Designing a minibinder against a GyrI-like domain-containing protein

A phenylalanine on one helix of the target, a GyrI-like domain-containing protein from Lactobacillales, lay at the middle of the site covered by a 65-residue minibinder. Around it were methionines, a proline and a rim of polar side chains. Every structure and every effect on binding described here was computed, and none was measured.

Target sequence: MNYQLETKPRFKVIGYSERFQTTNNQENFGEISRMWEMLKPNQMTTLFSYSDSAIGGLLGVSDENEHENFNYLIGTISQIEEIENLTVIDFPEAEWLLFSCEGSIPNAMMHLKGKVLKEYLPTSIFEQLKLPRIEVYPQGDMTSDVYHSELWVPVKKRD

Starting binder: MDERLKKIKKLALKIFKEKYKEKFKKLGIEDPEEFEKNPYPEGKFNEVFNLLFELVKEAKEELEK

In silico complex, binder last:
């Protein structure tokens, strides 16, 4: 499994959050894709306007809940403290595994998340912190076989 | 509303009218007020995402001059 390990300083993500129920203990990519499709143009321009990120796109932030549901946020990295109608997630300084993803969305990211979360992490020297995971979607043709995206997983080494 | 956000949106509207009208018209979007309502025509998310990113990026660059 190819990844980069990086210490990221503290940052914030702002965006629009929705709550979903897991299906078979997994995120429902169909419902997440629909959330993206229903994002209004004005919401996109607001996120792009506030963005501090060199990523050149948007983030999908998955925050699992032990009560068989999860929150998913579509957002951007920003230094804005609080604003109306947006959720703010604070990320402390942490170690992150950065996985490269290649292929059309949503299938490529769904496949990568499955391999990372169900196959790699459980047998690795890493365990995920109790922090959300981040999907990174830069500008580009998301229907392309060669579209590049990323999955960021906050981790620590197992004792 | 943040004053910086207001300036960016005002510049984005100006740039839309100058450079982006035809591109958005091909996607079925002719009026900037449609940004408030929804929705892209079904199946156009990718195109709208990328055009809006470019439009707002250009507005932000103009603001920083």

The binder had three helices, and the third lay across that phenylalanine, target F48. Each design made one or more replacements in the reference, meaning the best binder so far, and replacements were carried forward only when the design improved on it.

1. The first design combined I8Y and K9R in helix 1 with E36T in helix 2. Binder I8 had rested on target S49, K9 had hydrogen-bonded to target N42 and T46, and E36 to target N42. As a result of these replacements, predicted affinity fell sharply. Y8 still met target S49, R9 bonded to target N42, T45 and T46, and the T36 backbone bonded to target N42, which binder F35 released. The loss could not be assigned to any one replacement.

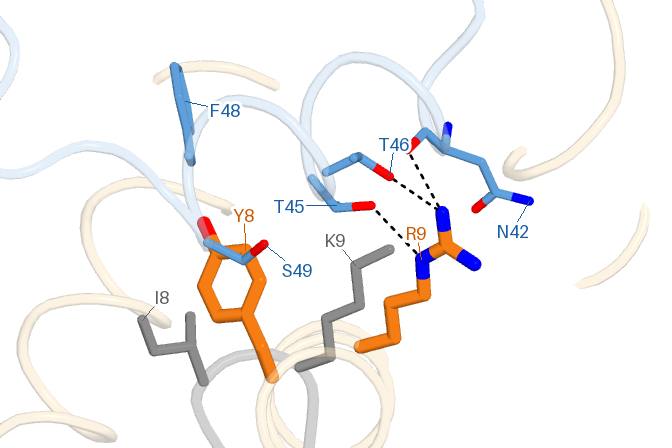
K9R and I8Y are shown with target N42, T45, T46, F48 and S49, with old side chains gray, new ones orange and target residues blue. The close-ups each come from a single predicted structure, whose polar contacts are dashed; some don't hold up in repeat predictions, and the text doesn't count them.

2. F45H changed a helix 3 residue that had packed against target W36, M44 and M142. Carrying it, the binder was predicted to attach less firmly. The histidine left those residues for target E37, bonding to its backbone, and binder K9 and F35 lost their bonds to target N42. A polar ring probably suited this hydrophobic patch poorly.

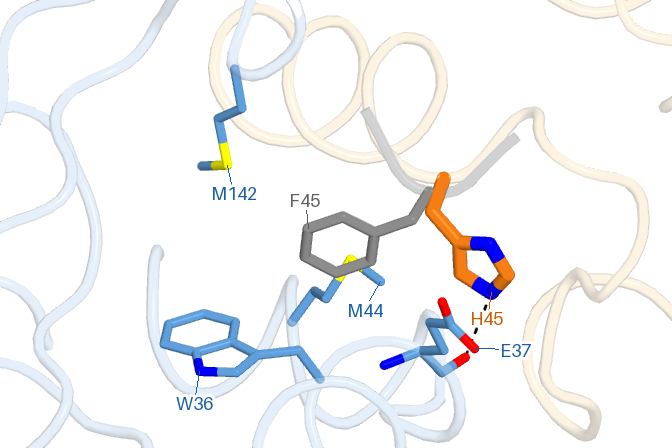
F45H is shown with target W36, E37, M44 and M142.

3. V56F enlarged a helix 3 side chain lying against target T45, F48 and S49. With this replacement, modelled binding got worse. The phenylalanine kept the same neighbours, but binder K9 lost its hydrogen bonds to target N42 and T46, and binder F35 its backbone bond to target N42. The extra bulk may have shifted how the binder sat.

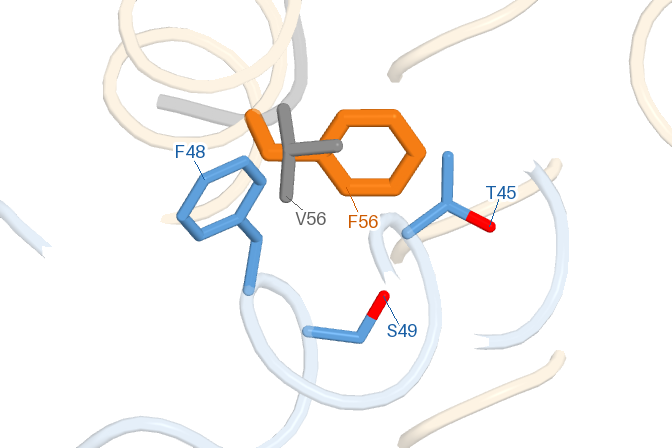
V56F is shown with target T45, F48 and S49.

4. P39Y replaced a proline in the loop before helix 3 that had made no lasting contact with the target. According to the prediction, the variant bound better than the reference, and it became the new reference. The tyrosine only grazed target P41, while binder K9 gained contact with target T45 and binder F35 let go of target N42. Removing proline may have let the loop settle differently, since the direct contact explained little.

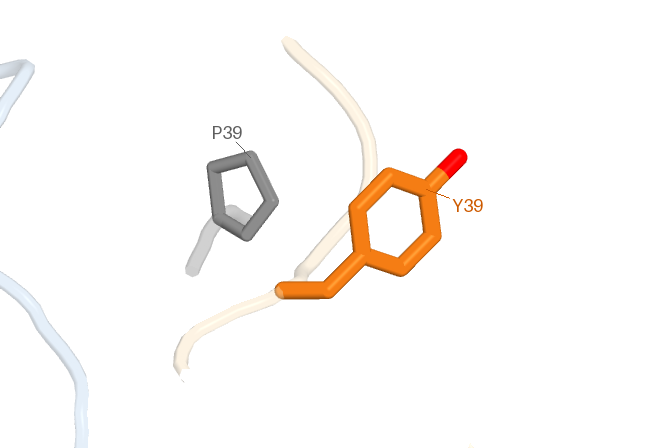
P39Y is shown, with no target residue near enough to draw.

5. K9Q removed the charge from a binder residue that had lain along target T45 and T46, bonding to T46 and the N42 backbone. As a result, computed affinity decreased. The glutamine merely brushed target T46, suggesting that lysine's reach and amino group helped it engage this polar rim.

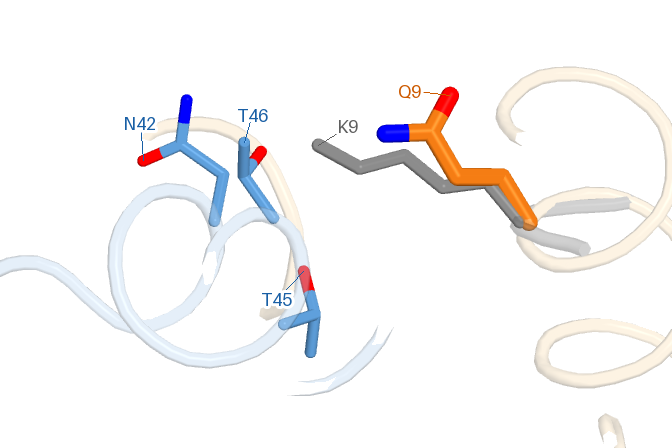
K9Q is shown with target N42, T45 and T46.

6. D31E lengthened a binder loop residue that had no regular partner on the target. Carrying it, the binder was expected to attach less firmly. The glutamate found no partner either. Elsewhere, hydrogen bonds formed to target N42, while the one from binder N46 to target D141 disappeared, so the effect was probably indirect.

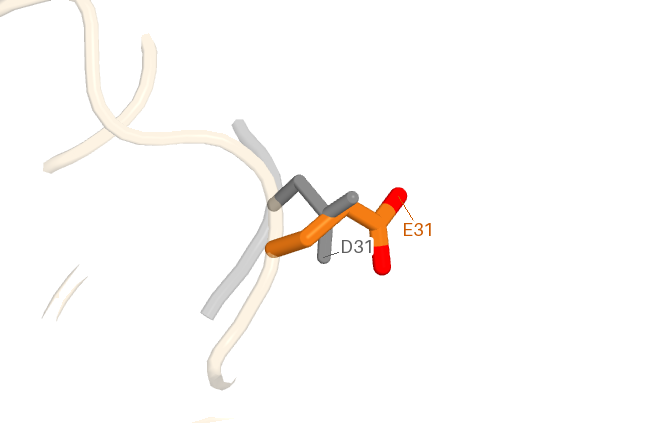
D31E is shown, with no target residue within drawing range.

7. I8F, K9E and L52G came together. Binder I8 had touched target S49, K9 had engaged target N42, T45 and T46, and L52 in helix 3 had sat among target P41, M44, T45 and F48. For this combination, predicted binding got much worse. The binder could not be placed with confidence, so there were no new contacts to interpret. Losing a central hydrophobic side chain and reversing a charge were both plausible causes, but neither was isolated.

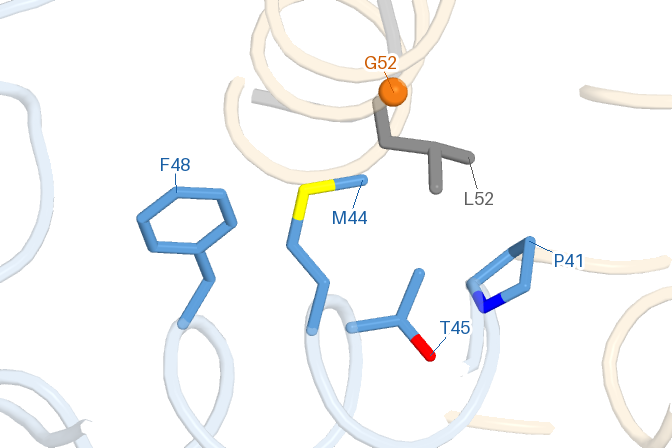
L52G is shown with target P41, M44, T45 and F48.

8. F45L, F53H and E54D all lay in helix 3. Binder F45 had contacted target W36, E37, M44 and M142, F53 had covered target F48, G56 and Q139, and E54 had bonded to target Q139. According to the prediction, the variant bound about as well as the reference, which stayed in place. L45 retained target W36 and E37, H53 still met target F48, and both H53 and D54 bonded to target Q139. Each may have preserved enough of the old chemistry, though gains and losses could also have cancelled.

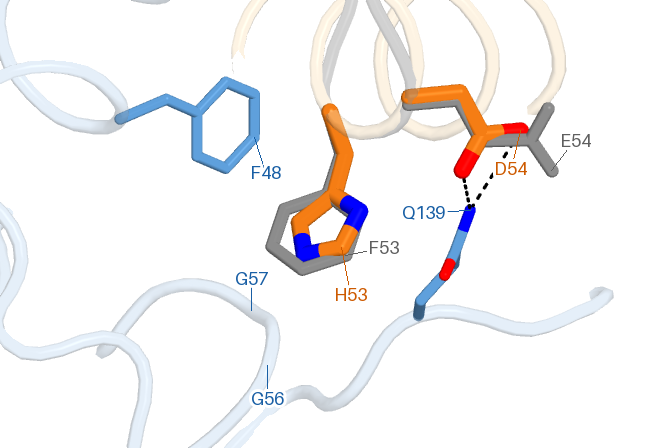
F53H and E54D are shown with target F48, G56, G57 and Q139.

9. F53Y added a hydroxyl to the binder ring that lay against target F48, G56 and Q139. After this replacement, predicted affinity held. The tyrosine touched the same residues, so the ring apparently did the work and the hydroxyl added little.

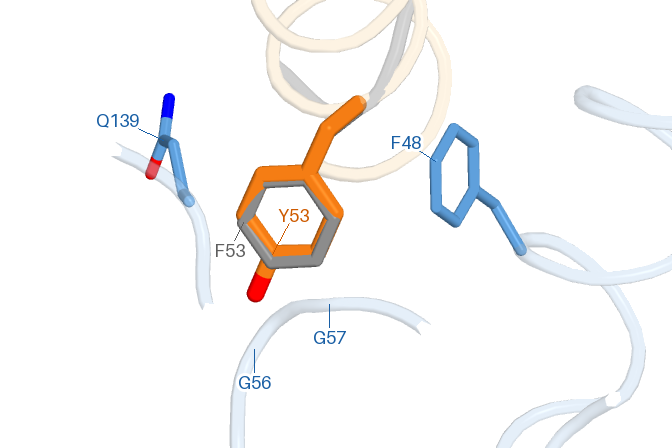
F53Y is shown with target F48, G56, G57 and Q139.

10. Y40I replaced a loop tyrosine that had leaned on target P41 and M44 and bonded to the target E37 backbone. Carrying it, the binder was predicted to attach with about equal firmness, and the reference was unchanged. Isoleucine kept the packing without the hydrogen bond, suggesting that nonpolar contact sufficed here.

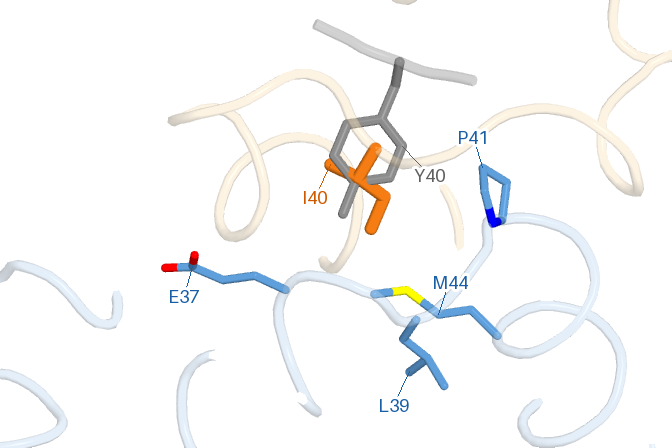
Y40I is shown with target E37, L39, P41 and M44.

11. The next design combined E34F in helix 2 with N38G and Y40I in the loop. Binder E34 had lacked a stable contact, N38 had skimmed target P41, and Y40 had met target E37, P41 and M44. With these replacements, modelled binding got better, and all three joined P39Y in the reference. F34 and I40 both packed against target P41, G38 lay lightly against target K40 and P41, and binder K9 and F35 regained bonds to target N42. Surrounding the proline with nonpolar groups may have helped, although Y40I alone had made no clear difference.

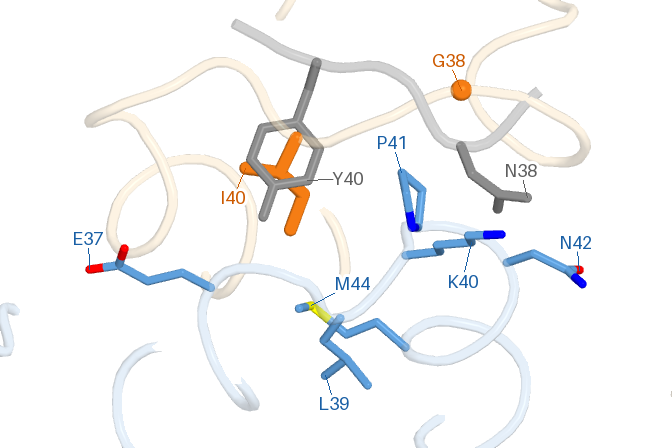
Y40I and N38G are shown with target E37, L39, K40, P41, N42 and M44.

12. G38N restored asparagine where the binder's glycine had only grazed target K40 and P41. According to the prediction, the variant bound worse than the reference. Asparagine made similarly faint contacts, and binder Y39 gained one with target M38. This reversal indicated that glycine contributed, perhaps by allowing a loop shape less accessible to other residues.

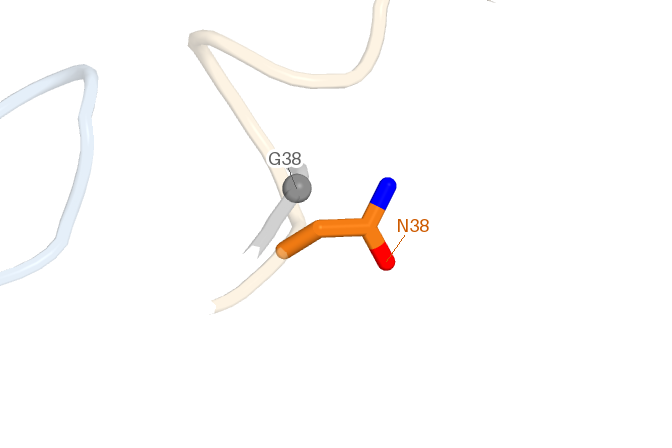
G38N is shown, with no target residue close enough to include.

13. E36L replaced a helix 2 glutamate in marginal contact with target N42. Following this replacement, computed affinity held. The L36 backbone bonded to target N42 in place of binder F35, while F35 took over from binder F34 against target P41. Helix 2 seemed able to trade contacts at little cost.

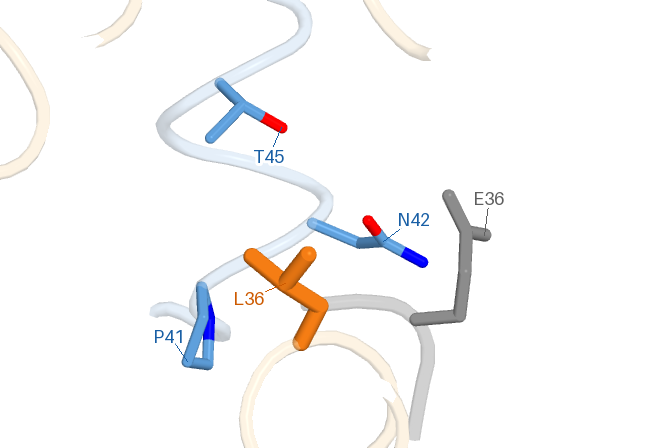
E36L is shown with target P41, N42 and T45.

14. F34P, F45K and F53A each removed an aromatic ring. Binder F34 had rested on target P41, F45 on target W36, M44 and M142, and F53 on target F48, G56 and Q139. Carrying all three, the binder was predicted to attach far less firmly. P34 made only glancing contacts, K45 met target E37 and M44 but not W36 or M142, and A53 no longer reached target G56. Reduced hydrophobic packing was the likely cause, though each replacement's share was unknown.

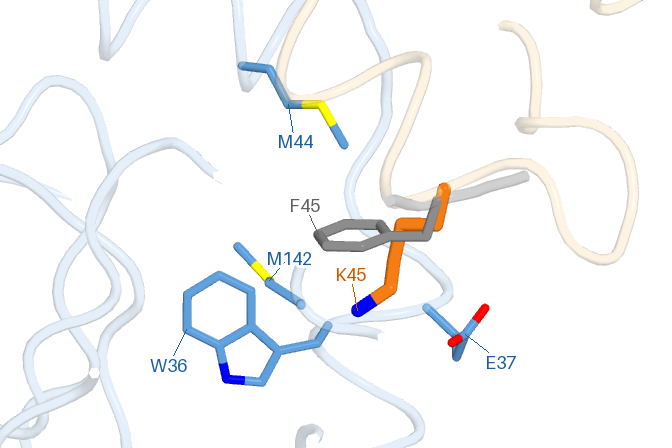
F45K is shown with target W36, E37, M44 and M142.

15. R4Q changed a helix 1 arginine that had scarcely reached target S49. In this case, modelled binding stayed about where it was. The glutamine made no persistent contact, and binder K60 gained a bond to the target S49 backbone. Position 4 was probably too peripheral to matter much.

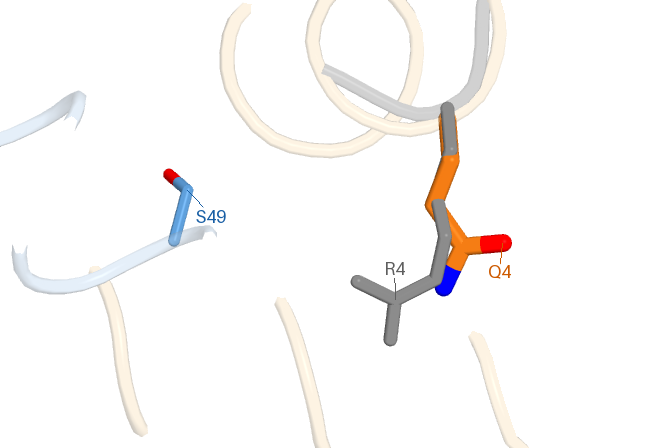
R4Q is shown with target S49.

16. F34L put a smaller hydrophobic side chain where the binder's ring had met target P41. According to the prediction, the variant bound worse than the reference. Leucine only brushed target P41 and N42. Aromatic faces pack well against proline, which might explain the preference, although design 13 had tolerated losing this contact when binder F35 supplied a ring instead.

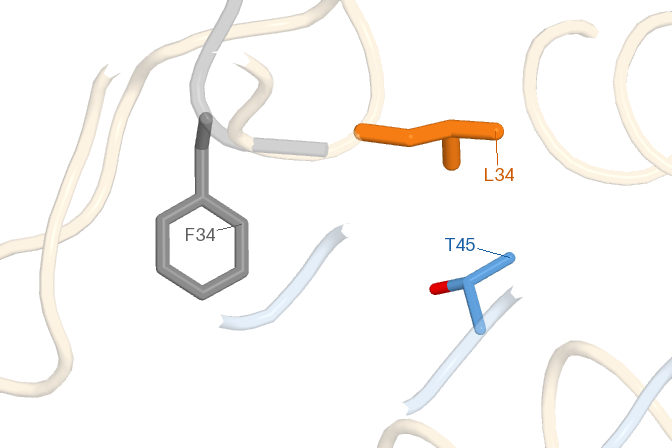
F34L is shown with target T45, with the old binder laid onto the new pose.

17. L5Y enlarged a helix 1 leucine that had packed against target T46 and Y50. As a result, predicted affinity decreased. The tyrosine kept target Y50 but exchanged T46 for S49 and I80. Reaching more residues did not compensate, perhaps because the longer, rigid side chain fitted less well beside the target helix.

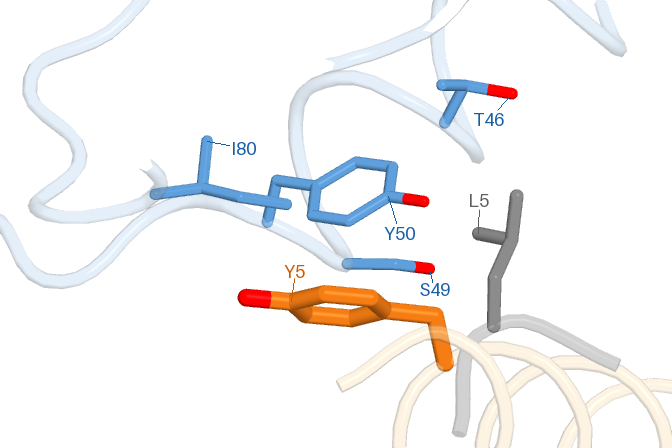
L5Y is shown with target T46, S49, Y50 and I80.

18. L52Y replaced the binder leucine nestled among target P41, M44, T45 and F48. Carrying it, the binder was expected to attach much less firmly. The tyrosine lost contact with target T45, and the backbone bond between binder F35 and target N42 disappeared. A large ring with a polar tip probably crowded a space suited to leucine.

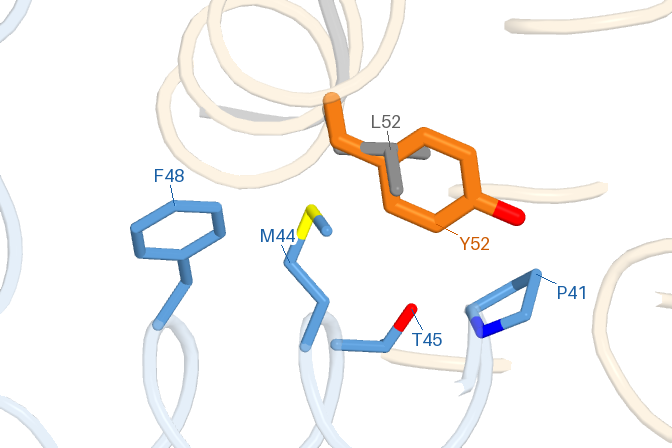
L52Y is shown with target P41, M44, T45 and F48.

The best binder overall was design 11, which carried E34F, N38G, P39Y and Y40I. It was predicted to bind far better than the starting binder, and its interface was modelled with confidence.

Final binder: MDERLKKIKKLALKIFKEKYKEKFKKLGIEDPEFFEKGYIPEGKFNEVFNLLFELVKEAKEELEK

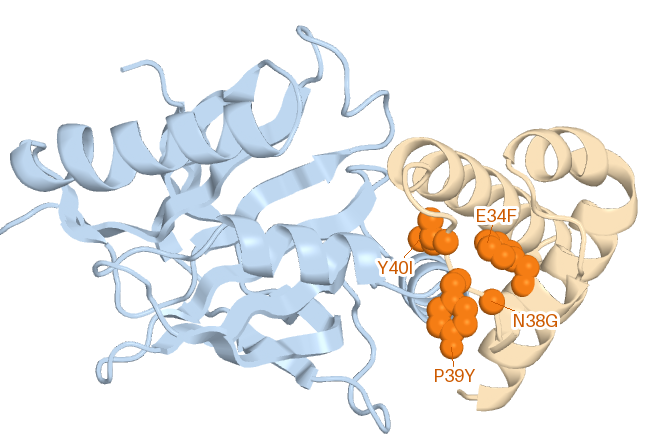
The whole final complex is shown with the target pale blue, the binder pale orange and the side chains that differ from the start as orange spheres.

The predictions favored a binder whose third helix presented a closely fitted hydrophobic face. Leucine at position 52 and valine at 56 suited the surface around target F48, position 53 accepted several aromatic rings, and position 45 did best with a nonpolar side chain facing target W36. Binder F49 packed in the middle of the site, while binder N46, N50 and K60 made hydrogen bonds around it, but these were never varied. Binder position 54 reached target Q139 with either acidic side chain.

At the edges, the predictions favored leucine at binder position 5 and lysine at 9, both beside target T46. The gains came from the part of the binder near target P41, with phenylalanine at 34, glycine at 38 and tyrosine in place of proline at 39, while either isoleucine or tyrosine served at 40. They weighed against bulky rings at 5, 52 and 56, polar side chains at 45, glutamine at 9, glutamate at 31, and removing several aromatic contacts at once.